# Reshaping a minibinder against an archaeal zinc ribbon protein

The target is a TFIIB-type zinc ribbon-containing protein from Archaea, possibly just one domain of it. Its binding site combines an N-terminal loop with neighbouring strands, mixing nonpolar and basic side chains.

Target sequence: MALRFPDSMDECVYFTRRNIDKGKVIAWVFKEKCPKCGKALMGKPKDEKTGKVKIRAKEYVCPSCGYTAEKGAYEDTLTVNIQYTCPHCGHKGETQESFKRKKVQMFDEESQKKKAVDAIKFKCAKCGKDILITKKMK

Starting binder, 69 residues: MSKKRFKKYKKKAKRYIRRKLKSGEKPSLSPFTLLDVLDVEDEGDEEYFYFFQEMQYEMKRINEELKNQ

The predicted pose of the binder on its target:
């Protein structure tokens, strides 16, 4: 069970590193070949004038054939690679999960209310407890 | 990302690249090296990812500039 590590952010559609209490998570999602033509990797569209990726685009496109997929539906088909140190037991592991964000209820200290946040959820291989990769809550 | 934060991380990137070039080593521009060198606080998935993409480009440019001194 050996993960392939990216050499560049350009290989990825997603990359993050989080400290979670005394644990740590690094997660990344590789670009995949176009399901229609197979000749190029799916990615977010680029601005033709500047060459910069349209990071907030709501779709992925094939630069070779123009095949376009809606962002959420396409991302749900992808695999997230995770390297972690479990915040519960300290186990160091690597795993792969579906790149699906789930709504998780979390208490928000500023609003004094529970809020739904998007998270990638997976289990520690040693202790079996859930580990969440969420947006940073300040 | 504020201009002040970007300037701070650009300085860190420059320091790292100069150190590697002075020692005769090739600077690594991998995402894992970027994480260690910049020690960037993760502000959120999209903002964090955008920032690393921009810094990767900036580090490549700095490396070329310093090699051509």
């Amino acid at each position: 069970m050996a993960l392939r590590f990216p050499d560049s952010m350009d290989e990825c559609v997603y990359f993050t590193r989080r400290n979670i209490d005394k644990g740590k998570v690094i997660a990344w999602v590789f670009k995949e070949k176009c399901p229609k033509c197979g000749k190029a990797l799916m990615g977010k569209p680029k601005d033709e004038k500047t060459g910069k990726v349209k990071i907030r685009a709501k779709e992925y496109v094939c630069p070779s054939c123009g095949y376009t997929a809606e962002k959420g539906a396409y991302e749900d088909t992808l695999t997230v690679n995770i390297q972690y140190t479990c915040p519960h037991c300290g186990h160091k592991g690597e795993t792969q999960e579906s790149f699906k964000r789930k709504k998780v209820q979390m208490f928000d200290e500023e609003s004094q209310k529970k809020k739904a946040v998007d998270a990638i959820k997976f289990k520690c291989a040693k202790c079996g407890k859930d580990i969440l990769i969420t947006k940073k809550m300040k | 990302m504020s201009k002040k934060r970007f300037k701070k991380y650009k300085k860190k990137a420059k320091r790292y690249i100069r150190r590697k070039l002075k020692s005769g080593e090739k600077p690594s521009l991998s995402p894992f090296t970027l994480l260690d060198v910049l020690d960037v606080e993760d502000e959120g998935d999209e903002e964090y990812f955008y920032f690393f993409q921009e810094m990767q480009y900036e580090m490549k440019r700095i490396n070329e500039e310093l090699k051509n001194q």

Binder helix 2 starts against target F5, P6, F15, R17, I26 and W28. An acidic binder loop follows, facing target T16, R18, R101 and K136, and helix 3 covers the target stretch from S8 to F15. All structures and binding effects here are model predictions, not experimental findings.

Every swap is in the binder, and each step is made on and compared with the current lead, initially the starting design.

## Step 1: P31->L and Y48->D

With P31->L and Y48->D, predicted binding is about the same, and neither is kept. Leucine still covers target P6, M9 and F15, and adds a backbone hydrogen bond with D7. Aspartate gives up the tyrosine's contact with target T16. Gains and losses may cancel.

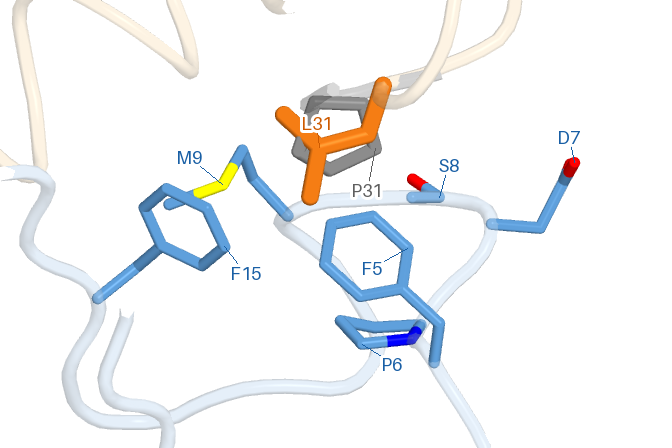
P31->L near target P6, D7, M9 and F15, with the old side chain gray, the new one orange and target residues blue. The close-ups each come from a single predicted structure, whose polar contacts are dashed; some don't hold up in repeat predictions, and the text doesn't count them.

## Step 2: Q56->V

Q56->V has a neutral predicted effect and is set aside. The glutamine in helix 3 hydrogen-bonds to target S8 and the M9 backbone, while valine only rests against M9. Those bonds seem dispensable here.

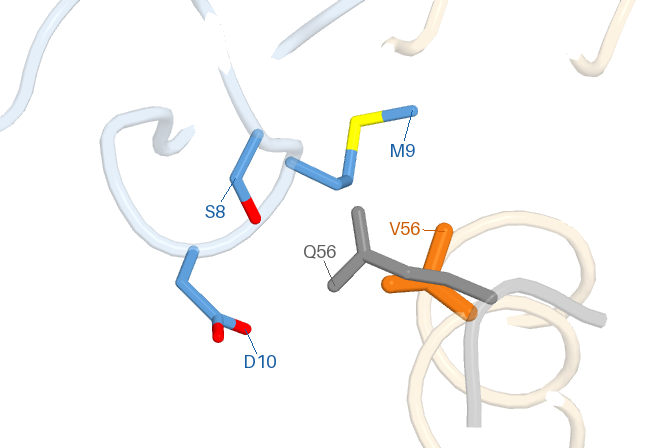
Q56->V beside target S8, M9 and D10.

## Step 3: F52->H

F52->H ranks level with the current lead, so phenylalanine stays. Both rings lie against target M9, suggesting that this helix 3 position tolerates some polarity.

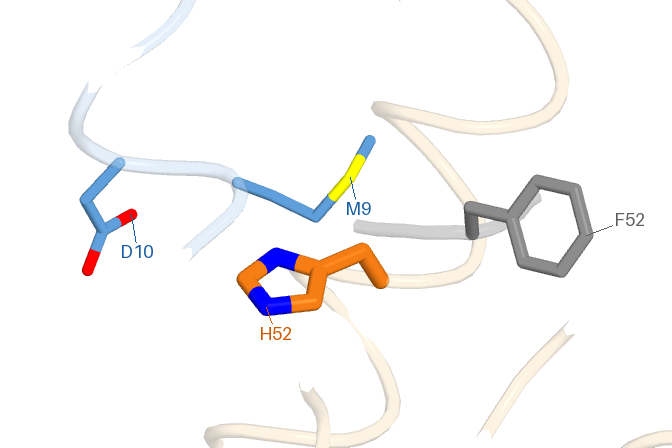
F52->H near target M9 and D10.

## Step 4: D42->H

D42->H leaves predicted binding essentially unchanged and is not adopted. The loop aspartate forms a salt bridge with target R18 and hydrogen bonds with T16 and K136; histidine merely leans on R18. The contacts do not explain why this costs so little.

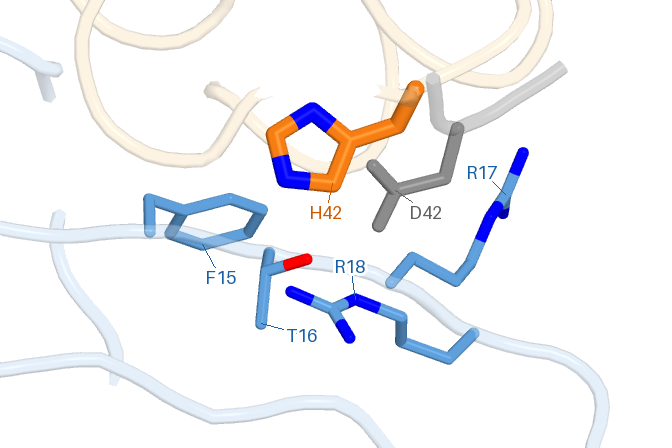
D42->H beside target T16, R17 and R18.

## Step 5: E41->Y

Predicted binding is stronger with E41->Y, which becomes the current lead. This loop position trades a salt bridge to target K136 for a ring lying against R17, R18 and N19. Binder D42 gains a backbone hydrogen bond with target R17, although binder D45 loses its salt bridges. An aromatic face suits long arginine side chains, and may be worth more than exposed ion pairs.

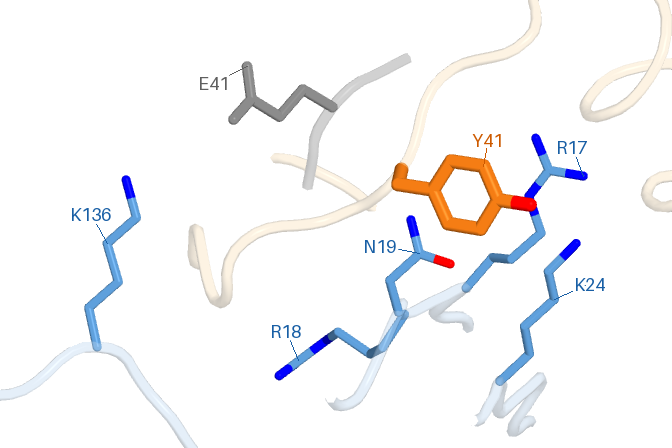
E41->Y with target R17, R18, N19 and K136.

## Step 6: P31->G and F49->Q

P31->G with F49->Q ranks about the same and is dropped. Glycine loses the proline's hold on the target's N-terminal loop. In helix 3, glutamine exchanges broad contact with target M9 and C12 through F15 for a hydrogen bond to the V13 backbone and contact with I55. The pose shifts, moving binder F32 toward target P6, D7 and S8, which may compensate.

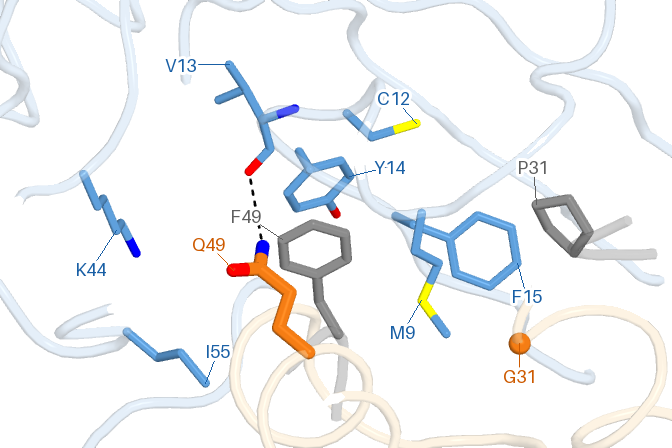
F49->Q, made with P31->G, near target M9, V13, F15 and I55.

## Step 7: L35->D

The predicted effect of L35->D is negative, and it is rejected. The leucine in helix 2 sits against target F15 and R17, with its backbone hydrogen-bonded to R17. The variant cannot be placed reliably on the target. Despite the nearby arginine, a short charged group is probably a poor cover for F15.

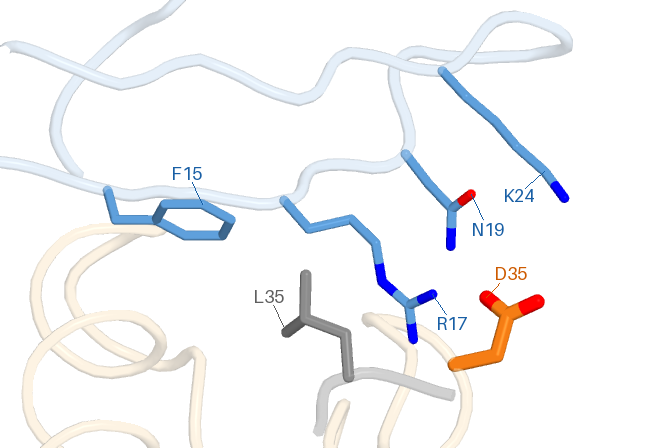
L35->D laid onto the earlier design's pose, near target F15 and R17.

## Step 8: F32->L

F32->L makes no real difference to predicted binding, so phenylalanine remains. In the current lead its ring meets target F5, I26 and W28; leucine meets F5, F15 and I26. This patch appears to need nonpolar bulk, but not necessarily a ring.

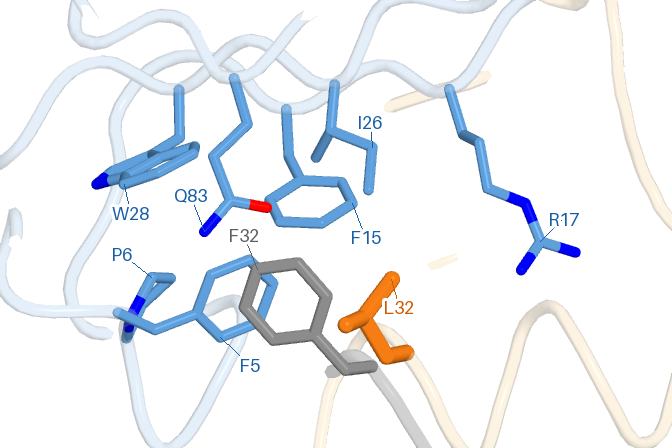
F32->L among target F5, F15, I26 and W28.

## Step 9: L29->A

L29->A ranks alongside the current lead and is not retained. This loop leucine only grazes target D7, and alanine makes no lasting contact, so there is probably little to lose.

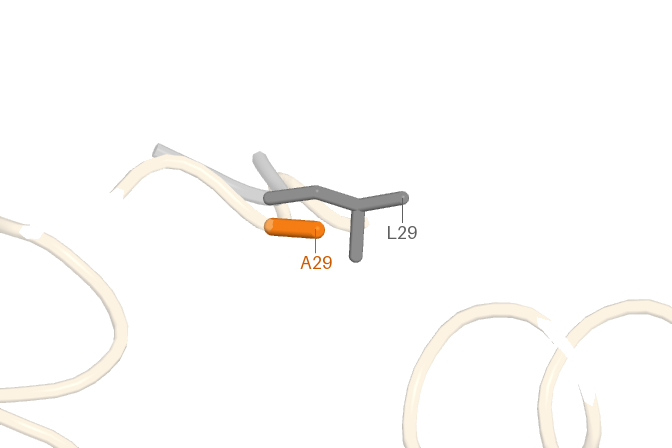
L29->A, with no target residue close enough to be drawn.

## Step 10: L35->K and G44->A

With L35->K and G44->A, predicted binding is weaker, and both are discarded. The binding mode becomes uncertain. Lysine would put a positive charge beside target F15 and R17, while alanine would stiffen the loop where glycine skims target R18 and T134 through K136. Either could be responsible.

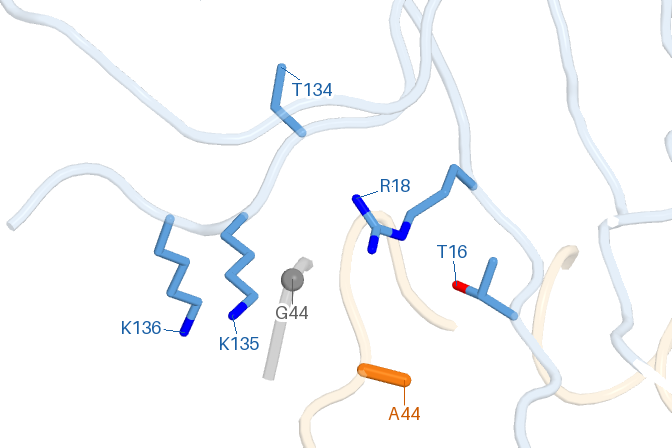
G44->A laid onto the earlier design's pose, near target R18, K135 and K136.

## Step 11: L35->P

L35->P ranks lower, so leucine stays. No dependable bound arrangement emerges. Proline offers target F15 less surface and may distort helix 2 just where its backbone bonds to target R17.

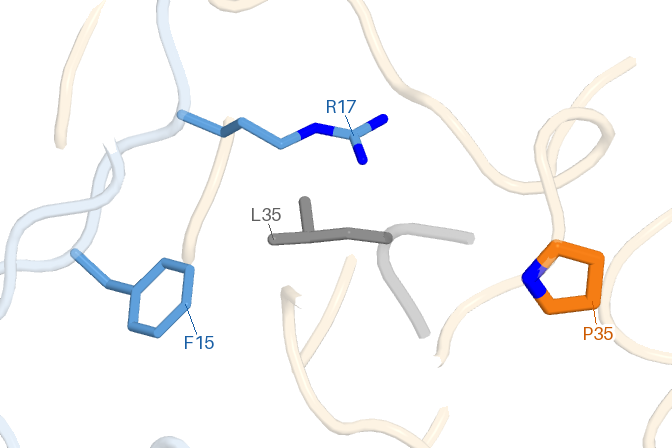
L35->P laid onto the earlier design's pose, beside target F15 and R17.

## Step 12: L35->Y

L35->Y has a positive predicted effect and joins the current lead. Tyrosine preserves the contacts with target F15 and R17, including the backbone hydrogen bond. Binder L29 and S30 also gain hydrogen bonds to the backbone of the target's N-terminal loop. Taken with the aspartate, lysine and proline variants, this suggests that position 35 wants a large, uncharged side chain compatible with a helix.

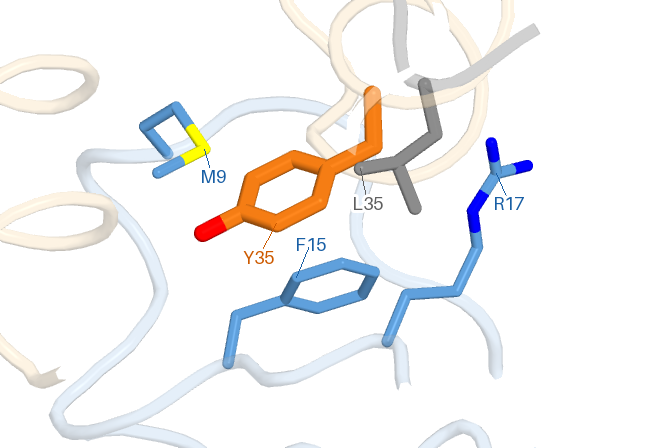
L35->Y with target M9, F15 and R17.

## Step 13: S30->T

S30->T ranks higher and is carried forward. Serine, just before helix 2, hydrogen-bonds to the backbone of target P6 and D7, whereas threonine only brushes them. Elsewhere, binder Y35 reaches target M9 and binder E46 forms a salt bridge with target K44. The local contacts do not explain the gain, which may come from this wider adjustment.

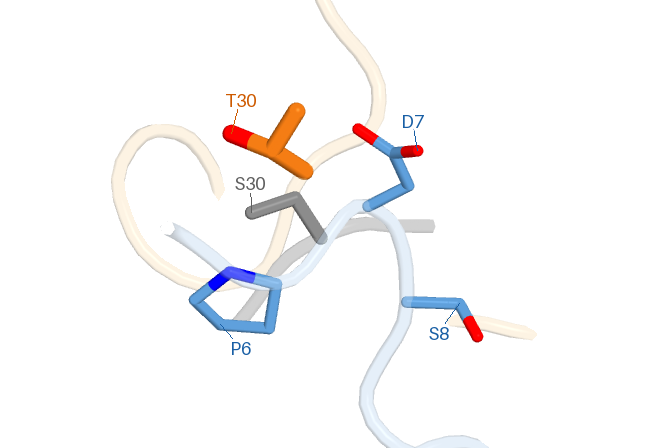
S30->T beside target P6, D7 and S8.

## Step 14: Q56->N and K60->F

Together, Q56->N and K60->F give stronger predicted binding, and both enter the current lead. The shorter asparagine keeps the hydrogen bond to the target M9 backbone but leaves S8. A turn further along helix 3, phenylalanine settles against target S8, which lysine hardly reaches. The swaps may complement each other, but neither is tested alone.

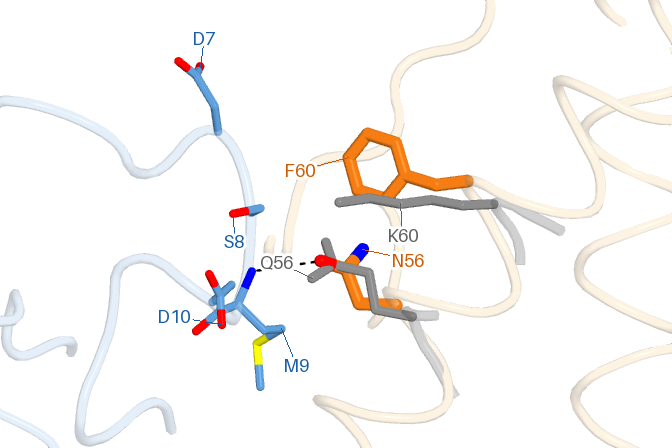
Q56->N and K60->F near target S8, M9 and D10.

## Step 15: A13->L and F52->M

The predicted effect of A13->L with F52->M is positive, and both are kept. Position 13, in helix 1, has no persistent target contact either way, and position 52 only skims target M9 before and after. Binder Y41 gains contact with target K24. Better packing within the binder is possible, but the contacts at the swapped positions offer no explanation.

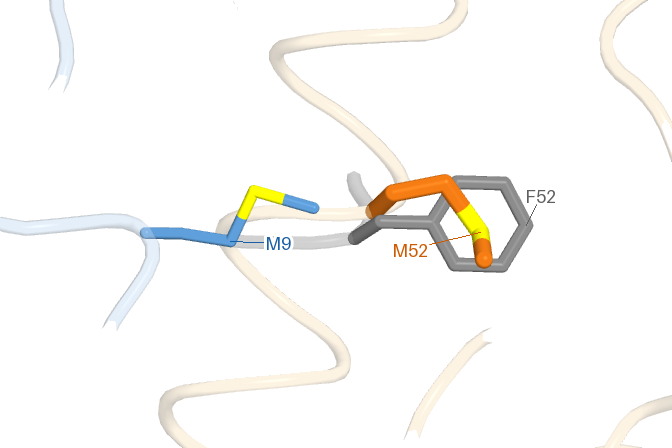
F52->M near target M9.

## Step 16: Y57->F

Predicted binding holds steady with Y57->F, and tyrosine is retained. Removing the hydroxyl removes a hydrogen bond to target D10, but the ring still rests on that residue. The bond appears to add little.

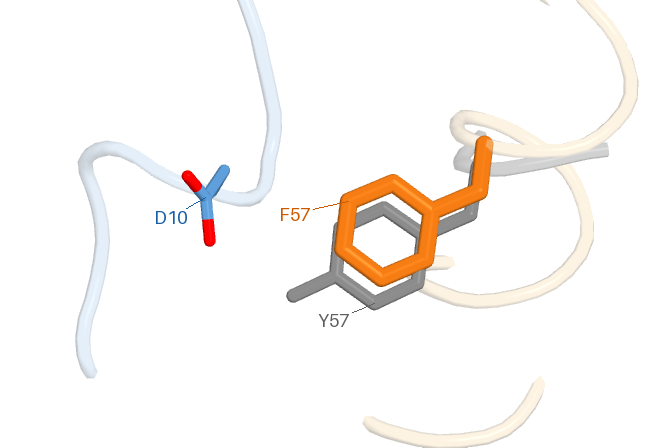
Y57->F beside target D10.

## Step 17: V40->N and F60->M

V40->N with F60->M ranks far lower and is rejected. Position 40 keeps its backbone hydrogen bond to target R17, and methionine still touches target S8, though binder Y41 loses contact with target K24. So small a change in contacts does not account for the large drop. Asparagine may unsettle the loop, or methionine may substitute poorly for the ring; the effects cannot be separated.

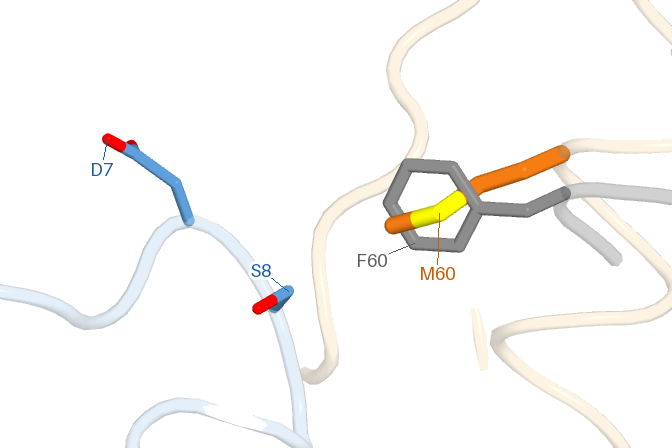
F60->M near target D7 and S8.

## Step 18: Y41->H and D45->Y

Predicted binding is weaker with Y41->H and D45->Y, so neither is adopted. Histidine still meets target R17 and N19 but loses R18 and the hydrogen bond to K24. In the current lead, binder D45 again forms salt bridges with target R18 and R101 and hydrogen-bonds to Y14; tyrosine replaces these with contact to target K136. Both swaps thin the loop's contacts, and either may drive the decline.

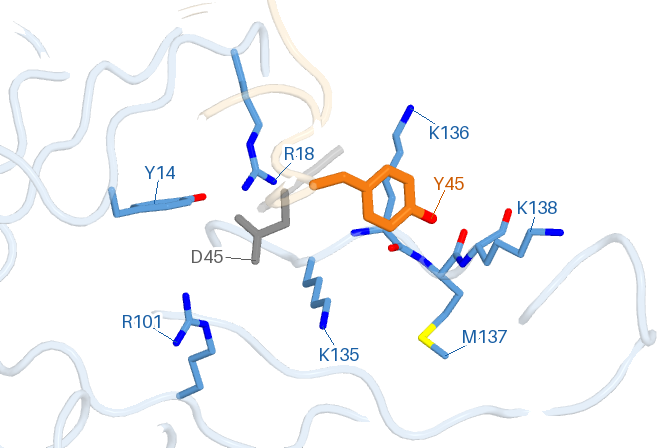
D45->Y among target Y14, R18, R101 and K136.

## The final design

The best design is the one from step 15, carrying A13->L, S30->T, L35->Y, E41->Y, F52->M, Q56->N and K60->F. It ranks far higher than the start, and its interface is predicted with confidence.

Final sequence: MSKKRFKKYKKKLKRYIRRKLKSGEKPSLTPFTLYDVLDVYDEGDEEYFYFMQEMNYEMFRINEELKNQ

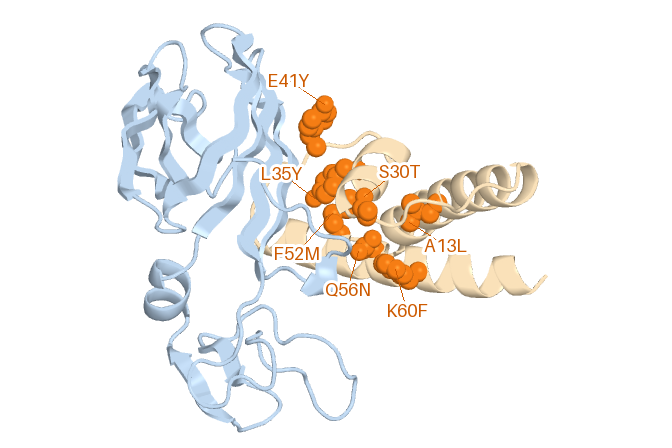
The final complex, with the target pale blue, the binder pale orange and side chains that differ from the start as orange spheres.

## What this target wants

The predictions favor nonpolar cover over target F5, P6, M9, F15, I26 and W28, supplied by binder P31, F32, Y35 and F49. Position 35 is the clearest requirement: tyrosine ranks above leucine, while aspartate, proline and probably lysine are best avoided. Position 32 accepts phenylalanine or leucine, and positions 31 and 49 tolerate some change.

Along target R17, R18, N19 and K24, the predictions favor tyrosine at binder position 41, flanked by backbone hydrogen bonds from V40 and D42 to target R17. Binder D36, D45 and E46 supply negative charge to nearby basic residues, though not every salt bridge seems necessary. Replacing binder V40 with F60, or Y41 with D45, in the ways tried here weakens predicted binding.

Near the target's N-terminal loop, the predictions favor threonine at binder position 30 and the pairing of N56 with F60, which hydrogen-bonds to the target M9 backbone and covers S8. Binder L13 and M52 are favored as a pair despite little direct contact. Overall, well-placed uncharged bulk appears to matter more than any single side-chain hydrogen bond tested.